# Reading an antibody interface on a DUF2267 protein, swap by swap

The target was a DUF2267 domain-containing protein from Arcobacter arenosus: MPVPPEYRVAQQVFESFMKDAAIECNVQTTHMVYNIVVGVFHTFRRRLAFKEAIEFAYVLPPLILALFIAEWDVEEKQVPFKDREEMTKEVKSVRHEHNFSPDTAIINVATALRKHVNIRDFDNYLSKLSKEAQDYWNTK

The starting design was an antibody Fv with heavy and light chains: VH: EVQLVESGGGLVQPGGSLRLSCAASGFSINDLSIHWVRKAPGKGLEWVARIFAGGGTTRYADSVKGRFTISADTSKNTAYLQMNSLRAEDTAVYYCSRDLDLAHAALGYWGQGTLVTVSS VL: DIQMTQSPSSLSASVGDRVTITCRASQDIGYFLAWYQEKPGKAPKLLIYSADDLQSGVPSRFSGSRSGTDFTLTISSLQPEDFATYYCQQLSSPPYTFGQGTKVEIK

Predicted starting complex, target first:
Amino acid sequence: MPVPPEYRVAQQVFESFMKDAAIECNVQTTHMVYNIVVGVFHTFRRRLAFKEAIEFAYVLPPLILALFIAEWDVEEKQVPFKDREEMTKEVKSVRHEHNFSPDTAIINVATALRKHVNIRDFDNYLSKLSKEAQDYWNTK
Amino acid sequence: EVQLVESGGGLVQPGGSLRLSCAASGFSINDLSIHWVRKAPGKGLEWVARIFAGGGTTRYADSVKGRFTISADTSKNTAYLQMNSLRAEDTAVYYCSRDLDLAHAALGYWGQGTLVTVSS
Amino acid sequence: DIQMTQSPSSLSASVGDRVTITCRASQDIGYFLAWYQEKPGKAPKLLIYSADDLQSGVPSRFSGSRSGTDFTLTISSLQPEDFATYYCQQLSSPPYTFGQGTKVEIK
Repeated sequence: MPVPPEYRVAQQVFESFMKDAAIECNVQTTHMVYNIVVGVFHTFRRRLAFKEAIEFAYVLPPLILALFIAEWDVEEKQVPFKDREEMTKEVKSVRHEHNFSPDTAIINVATALRKHVNIRDFDNYLSKLSKEAQDYWNTK
Repeated sequence: EVQLVESGGGLVQPGGSLRLSCAASGFSINDLSIHWVRKAPGKGLEWVARIFAGGGTTRYADSVKGRFTISADTSKNTAYLQMNSLRAEDTAVYYCSRDLDLAHAALGYWGQGTLVTVSS
Repeated sequence: DIQMTQSPSSLSASVGDRVTITCRASQDIGYFLAWYQEKPGKAPKLLIYSADDLQSGVPSRFSGSRSGTDFTLTISSLQPEDFATYYCQQLSSPPYTFGQGTKVEIK
């Protein structure tokens, strides 16, 4: 096997995740769903300590991992979790002029993401994080 | 630009009720949390309650739980604090305040305060 | 509930002095701490958020720092308008508790 399987299928997994996220968010374009996913990922990333964020990224498929860590100011200070509805306002503010996130964006992206991760590894890592971090990715 | 104006303070007997208003301008109360903070005579600041009107979520200090209710009317861009079963220790200046921004919960904006006196 | 223990409860200082006020959290709160200034008859004013970020319009003589669960507000050269009561507040989880306050008085 010249490369590990997760790298061989990385583009397919990324495209499938983006398609599922677009369906969940009821949006029509790749640009619209990209901004929504970035908003959801980066809003969560800001609430983690640096080590926690890197370790969370490791349970993601390679190109989804790359999206999660993209455009990261590693000097940014951690901010506290707010209620999901409050954080959804923050999600909507990412690239505001091009962000069409629904009010349910966090749940919608979580639902799509859970279809594309090893769910045992994902949930095992989340269990090491705060209750608020676990709740962020709770689909119900 | 951001302004918060409290009203509704006054003198009330123990066991009585009073409703405070916090009229907001320069932002929508759907977008950011509104808090109530009080300062009793000779005491420090005490956080009382919070509402995020956009999601209808509320939080209360233990000292007021079950007696006070925070609410909002988004059409009037106004938050309220309904205070029931008032006690002498509830005597304070009551401030409303707002989160600094979407990411930070520090209280960046404050009203002028309204005095509540609970006395027999 | 998270307890915030602030010290000293009061201090006397002269204009030009370096003033240090401390606040200790009963558990880890990360950087989720703010400092406020309160003057008689006026609403509190935010000075520092996220433990060490200076609020817009606040003079650079004010600074904050964190070491574990210990937080410090420093005024590098006290000015006449700085005589006030100072409060810390944790913002990690509700209830969002304040410290007891530190009154800074003129010597």

The site centred on a target loop carrying K77, Q78, V79, P80, K82 and D83, followed by a helix carrying E85, E86, K89 and E90. The light chain met the beginning of that loop, while the heavy chain covered the rest and the helix. Numbering runs sequentially along each chain, rather than by an antibody scheme.

Every structure and binding outcome here was computed, not measured. Each trial was compared with the parent sequence, meaning the best design up to that point.

## 1. Heavy T57Y

Heavy T57Y was predicted to impair binding. In CDR-H2, the threonine had rested against target D83 and hydrogen-bonded to it. Tyrosine also has a hydroxyl, but holds it much farther out, perhaps too far for that aspartate. The variant could not be placed reliably, and threonine stayed.

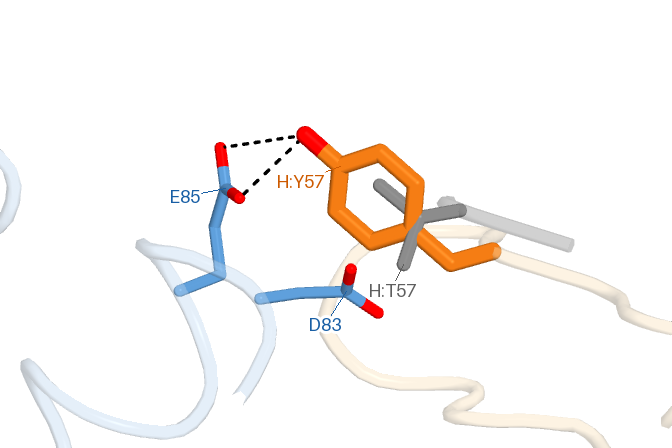
Heavy T57Y near target D83 and E85, with the old side chain in gray, the new one in orange and target residues in blue. The close-ups each come from a single predicted structure, whose polar contacts are dashed; the text goes by what most predictions agree on, which may be fewer bonds.

## 2. Heavy F52Y

With heavy F52Y, the design was expected to be a much weaker binder. This CDR-H2 phenylalanine had lain against target E85, E86 and K89. Charged residues have greasy stems, and an added hydroxyl may have fitted poorly among them. That is a guess, since the variant's position was uncertain. Phenylalanine was kept.

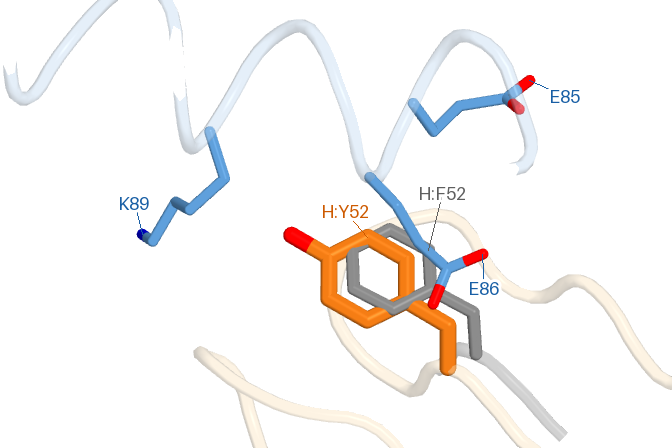
Heavy F52Y beside target E85, E86 and K89.

## 3. Heavy N30D

Heavy N30D, in CDR-H1, was predicted to impair binding. The asparagine had only grazed target K89. An acid near a lysine sounds attractive, but no dependable model of the complex emerged, and the contacts left the result unexplained. The swap was dropped.

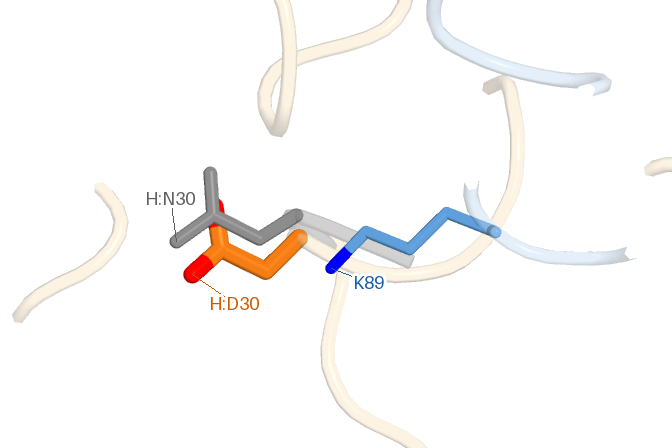
Heavy N30D and target K89.

## 4. Heavy D31E

Next door, heavy D31E gave what was expected to be a weaker binder. The aspartate had formed a salt bridge with target K89. Glutamate keeps the charge and adds a carbon, so reach may have mattered, though the new arrangement remained unresolved. Aspartate stayed.

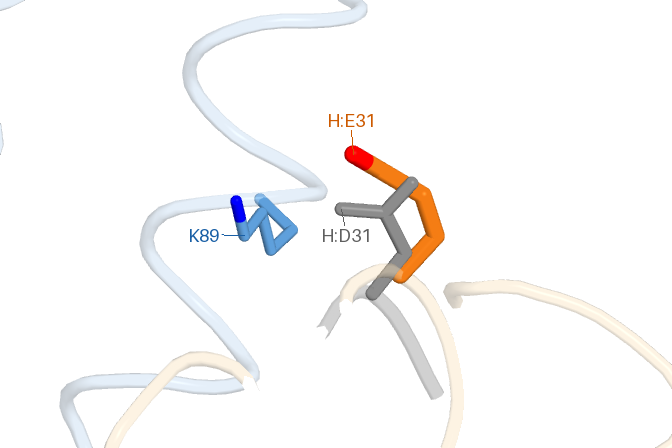
Heavy D31E and target K89.

## 5. Light F32L

Light F32L was predicted to improve binding. In CDR-L1, phenylalanine had covered target Q78, V79 and P80. Leucine retained the nonpolar pair, V79 and P80, while heavy H104 gained a backbone hydrogen bond to target K82. The smaller side chain may have let the loops settle together more comfortably. This became the parent sequence.

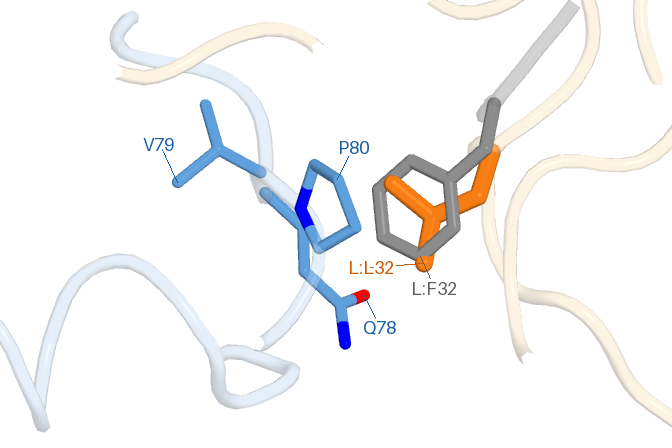
Light F32L against target Q78, V79 and P80.

## 6. Light L32S

Light L32S was predicted to impair binding sharply. Leucine had pressed against target V79 and P80, whereas the serine variant found no convincing placement. A small polar side chain probably offered too little cover for that greasy patch, and leucine remained.

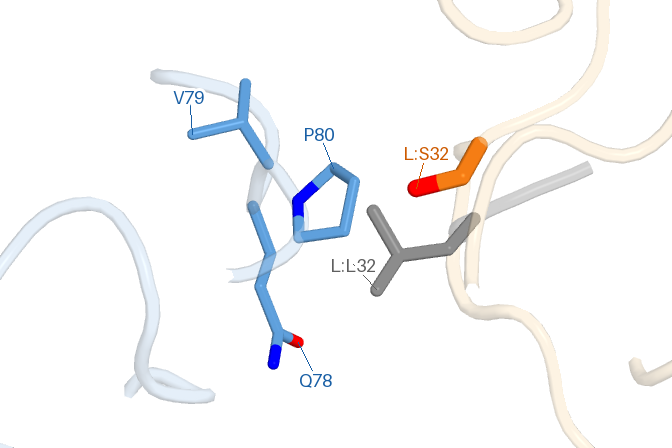
Light L32S near target Q78, V79 and P80.

## 7. Heavy S33A

The design carrying heavy S33A was expected to be a stronger binder. This CDR-H1 serine had hydrogen-bonded to target E86, which alanine merely brushed. Heavy R59 also lost its salt bridge with target D83, so the contacts did not explain the gain. Possibly the serine's bond had not repaid the cost of shedding water. Alanine was carried forward.

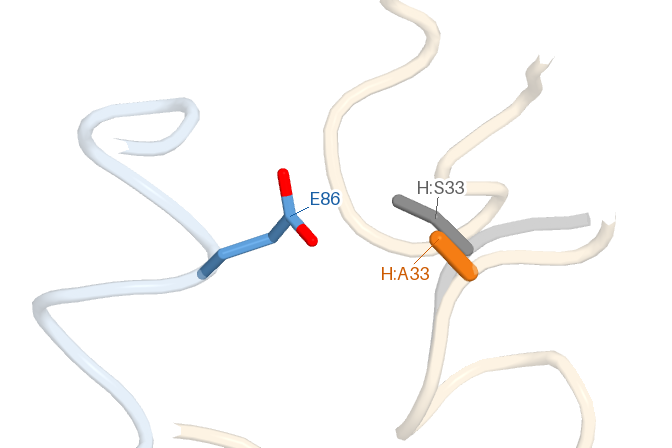
Heavy S33A beside target E86.

## 8. Heavy G54D + light G30N + light P94Y

Together, heavy G54D + light G30N + light P94Y were predicted to improve binding. In CDR-H2, heavy G54 had hardly reached target E85; aspartate now lay against target K89 and formed a salt bridge with it. Light G30, in CDR-L1, had made no lasting contact, but asparagine met target Q78 and hydrogen-bonded to it. Light position 94, in CDR-L3, had no consistent contact before or after. Heavy R50 also picked up a salt bridge with target D83 that the parent sequence lacked.

Acid with lysine and amide with amide are both sensible pairings, but no swap was tested alone, so none could take the credit. All three entered the parent sequence.

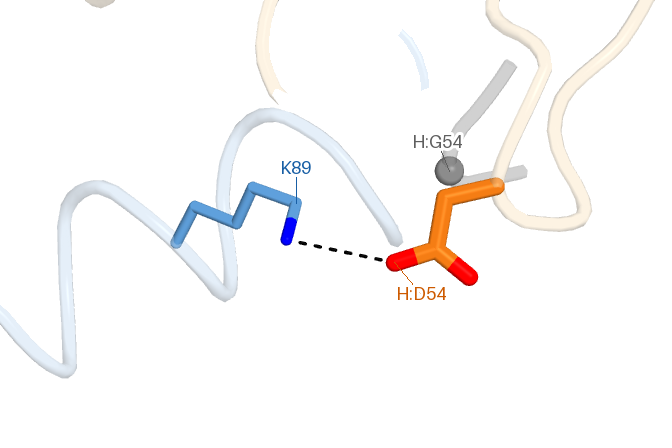
Heavy G54D and target K89.

## 9. Light L32Q

Light L32Q was expected to make a far weaker binder. Leucine by now touched target Q78 as well as V79 and P80. Glutamine kept those contacts and added a hydrogen bond to the V79 backbone. As with serine, the likely problem was a polar group on a nonpolar patch, a cost the extra bond apparently could not cover. Leucine stayed.

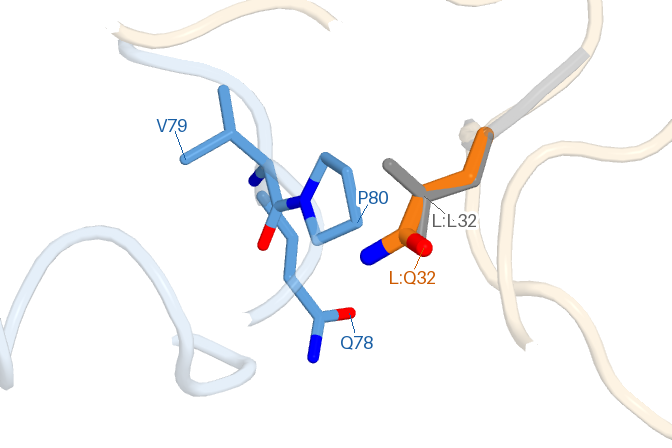
Light L32Q against target Q78, V79 and P80.

## 10. Heavy H104W

A large impairment of binding was predicted for heavy H104W, in CDR-H3. Histidine had leaned on target V79 and made a backbone hydrogen bond to K82. Tryptophan did both and also reached P80. Elsewhere, heavy R59 regained its bridge to target D83 and heavy L102 met target E90, but light S50 no longer rested on target K77. The bigger ring may have nudged the light chain aside. Histidine was retained.

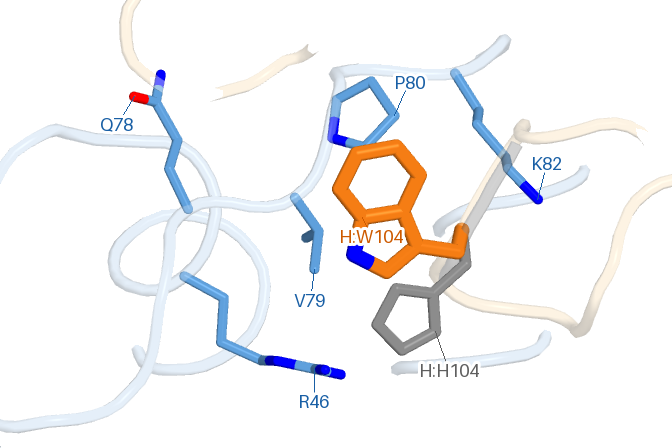
Heavy H104W among target R46, Q78, V79, P80 and K82.

## 11. Heavy G55K

Heavy G55K was predicted to impair binding. The CDR-H2 glycine had just skimmed target E85. Lysine lay against that glutamate without forming a salt bridge, and heavy T57 lost a backbone hydrogen bond to target D83. Glycine permits backbone shapes that other residues resist, which this loop may have needed. The swap was discarded.

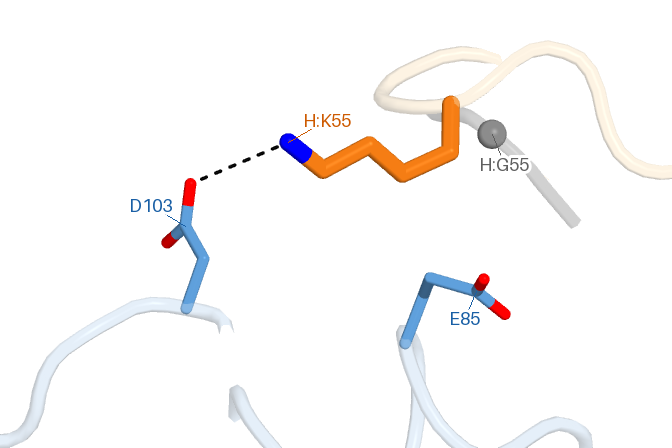
Heavy G55K with target E85 and D103.

## 12. Heavy G55L + heavy L102P + light L32F

The combination heavy G55L + heavy L102P + light L32F was expected to be a much weaker binder. In the parent sequence, heavy G55 sat at the edge of target E85, and light L32 covered target Q78, V79 and P80. Heavy L102, in CDR-H3, rested on target K89 and made a backbone hydrogen bond to K82.

The variant's placement was too uncertain to read new contacts. Proline restricts the backbone and lacks an amide hydrogen, so it could have disturbed CDR-H3, but the blame could not be apportioned. None of these swaps was kept.

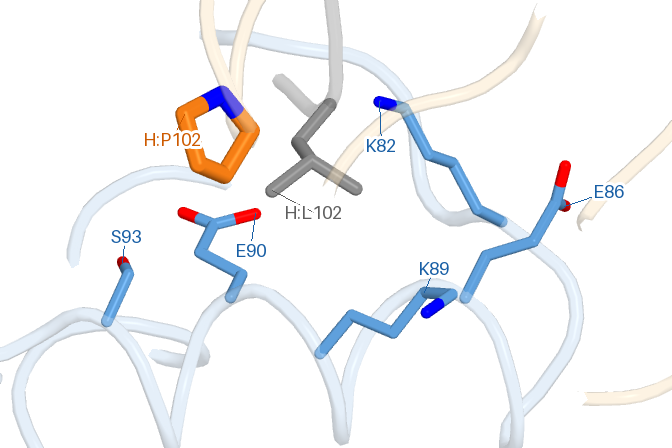
Heavy L102P near target K82, E86, K89, E90 and S93.

## 13. Light S50Y

Light S50Y was predicted to impair binding severely. This CDR-L2 serine had nestled against target K77 and made a backbone hydrogen bond with it. Tyrosine may have been too bulky for so close an approach, although no trustworthy structure showed this. Serine remained.

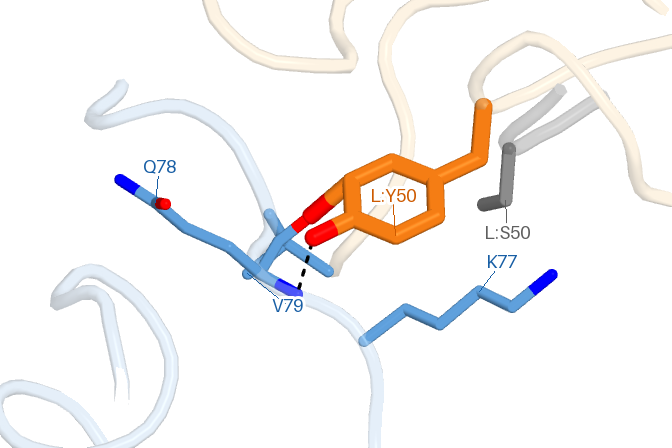
Light S50Y near target K77, Q78 and V79.

## 14. Light L32F

On its own, light L32F gave a design expected to be a weaker binder. Phenylalanine covered target Q78, V79 and P80, as leucine had, and heavy L102 gained contact with target E90. However, light N30 stopped resting on target Q78, and heavy T57 lost its backbone bond to target D83. The ring seemed to unsettle its surroundings, in agreement with trial 5. Leucine stayed.

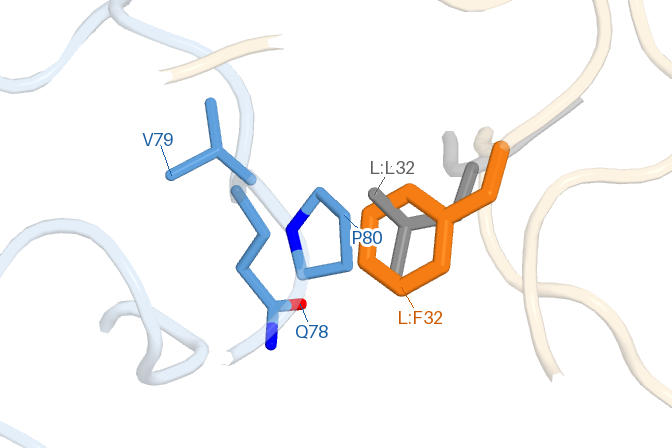
Light L32F against target Q78, V79 and P80.

## 15. Heavy A105I

Heavy A105I, in CDR-H3, was predicted to impair binding. Alanine had lightly touched target P80 and K82, and isoleucine pressed against both. Heavy R59 gained a bridge to target D83, and heavy L102 reached target E90. But heavy R50 lost its own bridge to D83 and came near the like-charged target K82, while the backbone bonds from heavy T57 to D83 and heavy H104 to K82 disappeared. The added bulk probably shifted this polar network, and alanine was kept.

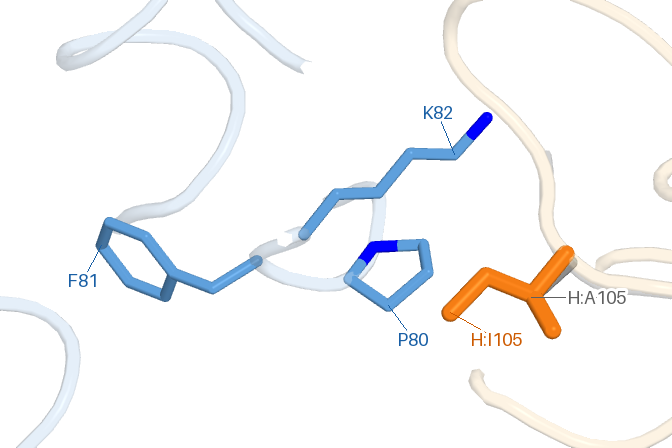
Heavy A105I beside target P80, F81 and K82.

## What this target wanted

The best design came from trial 8 and carried heavy S33A + heavy G54D + light G30N + light F32L + light P94Y. It was expected to be a much stronger binder than the starting design, with moderate confidence in the modelled interface.

Its sequence was: VH: EVQLVESGGGLVQPGGSLRLSCAASGFSINDLAIHWVRKAPGKGLEWVARIFADGGTTRYADSVKGRFTISADTSKNTAYLQMNSLRAEDTAVYYCSRDLDLAHAALGYWGQGTLVTVSS VL: DIQMTQSPSSLSASVGDRVTITCRASQDINYLLAWYQEKPGKAPKLLIYSADDLQSGVPSRFSGSRSGTDFTLTISSLQPEDFATYYCQQLSSYPYTFGQGTKVEIK

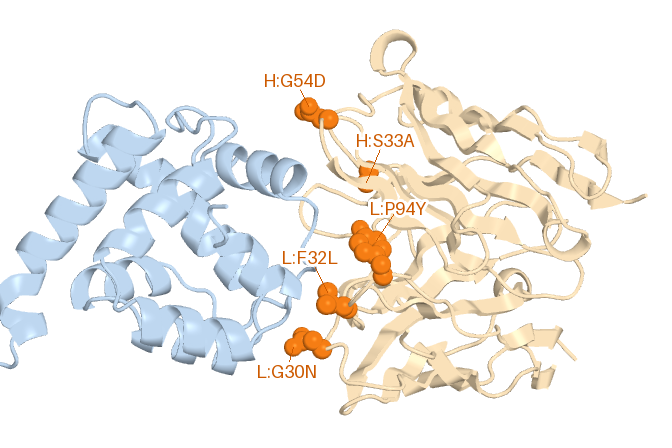
The whole final complex, with the target in pale blue, the binder in pale orange and side chains that differ from the start as orange spheres.

The predictions favored short acids facing the target's lysines: heavy D31 and D54 at K89, heavy D99 at K82, and light D52 and D53 at K77. Heavy R50 answered target D83 and E86. Backbone hydrogen bonds from heavy D101, L102 and H104 held target K82, while heavy T57 bonded to D83 and light N30 to Q78. Several of these roles were seen in the models without being tested individually.

For packing, the predictions favored a medium-sized nonpolar side chain at light 32, where leucine covered target V79 and P80, with heavy A103 and H104 also on V79. They preferred phenylalanine to tyrosine at heavy 52, against the target helix, and alanine to serine at heavy 33.

The things to avoid, by these predictions, were polar side chains at light 32, a longer acid at heavy 31, an extra acid at heavy 30, and added bulk at heavy 55, 57, 104 and 105 or light 50. An extra contact often came at the price of existing ones.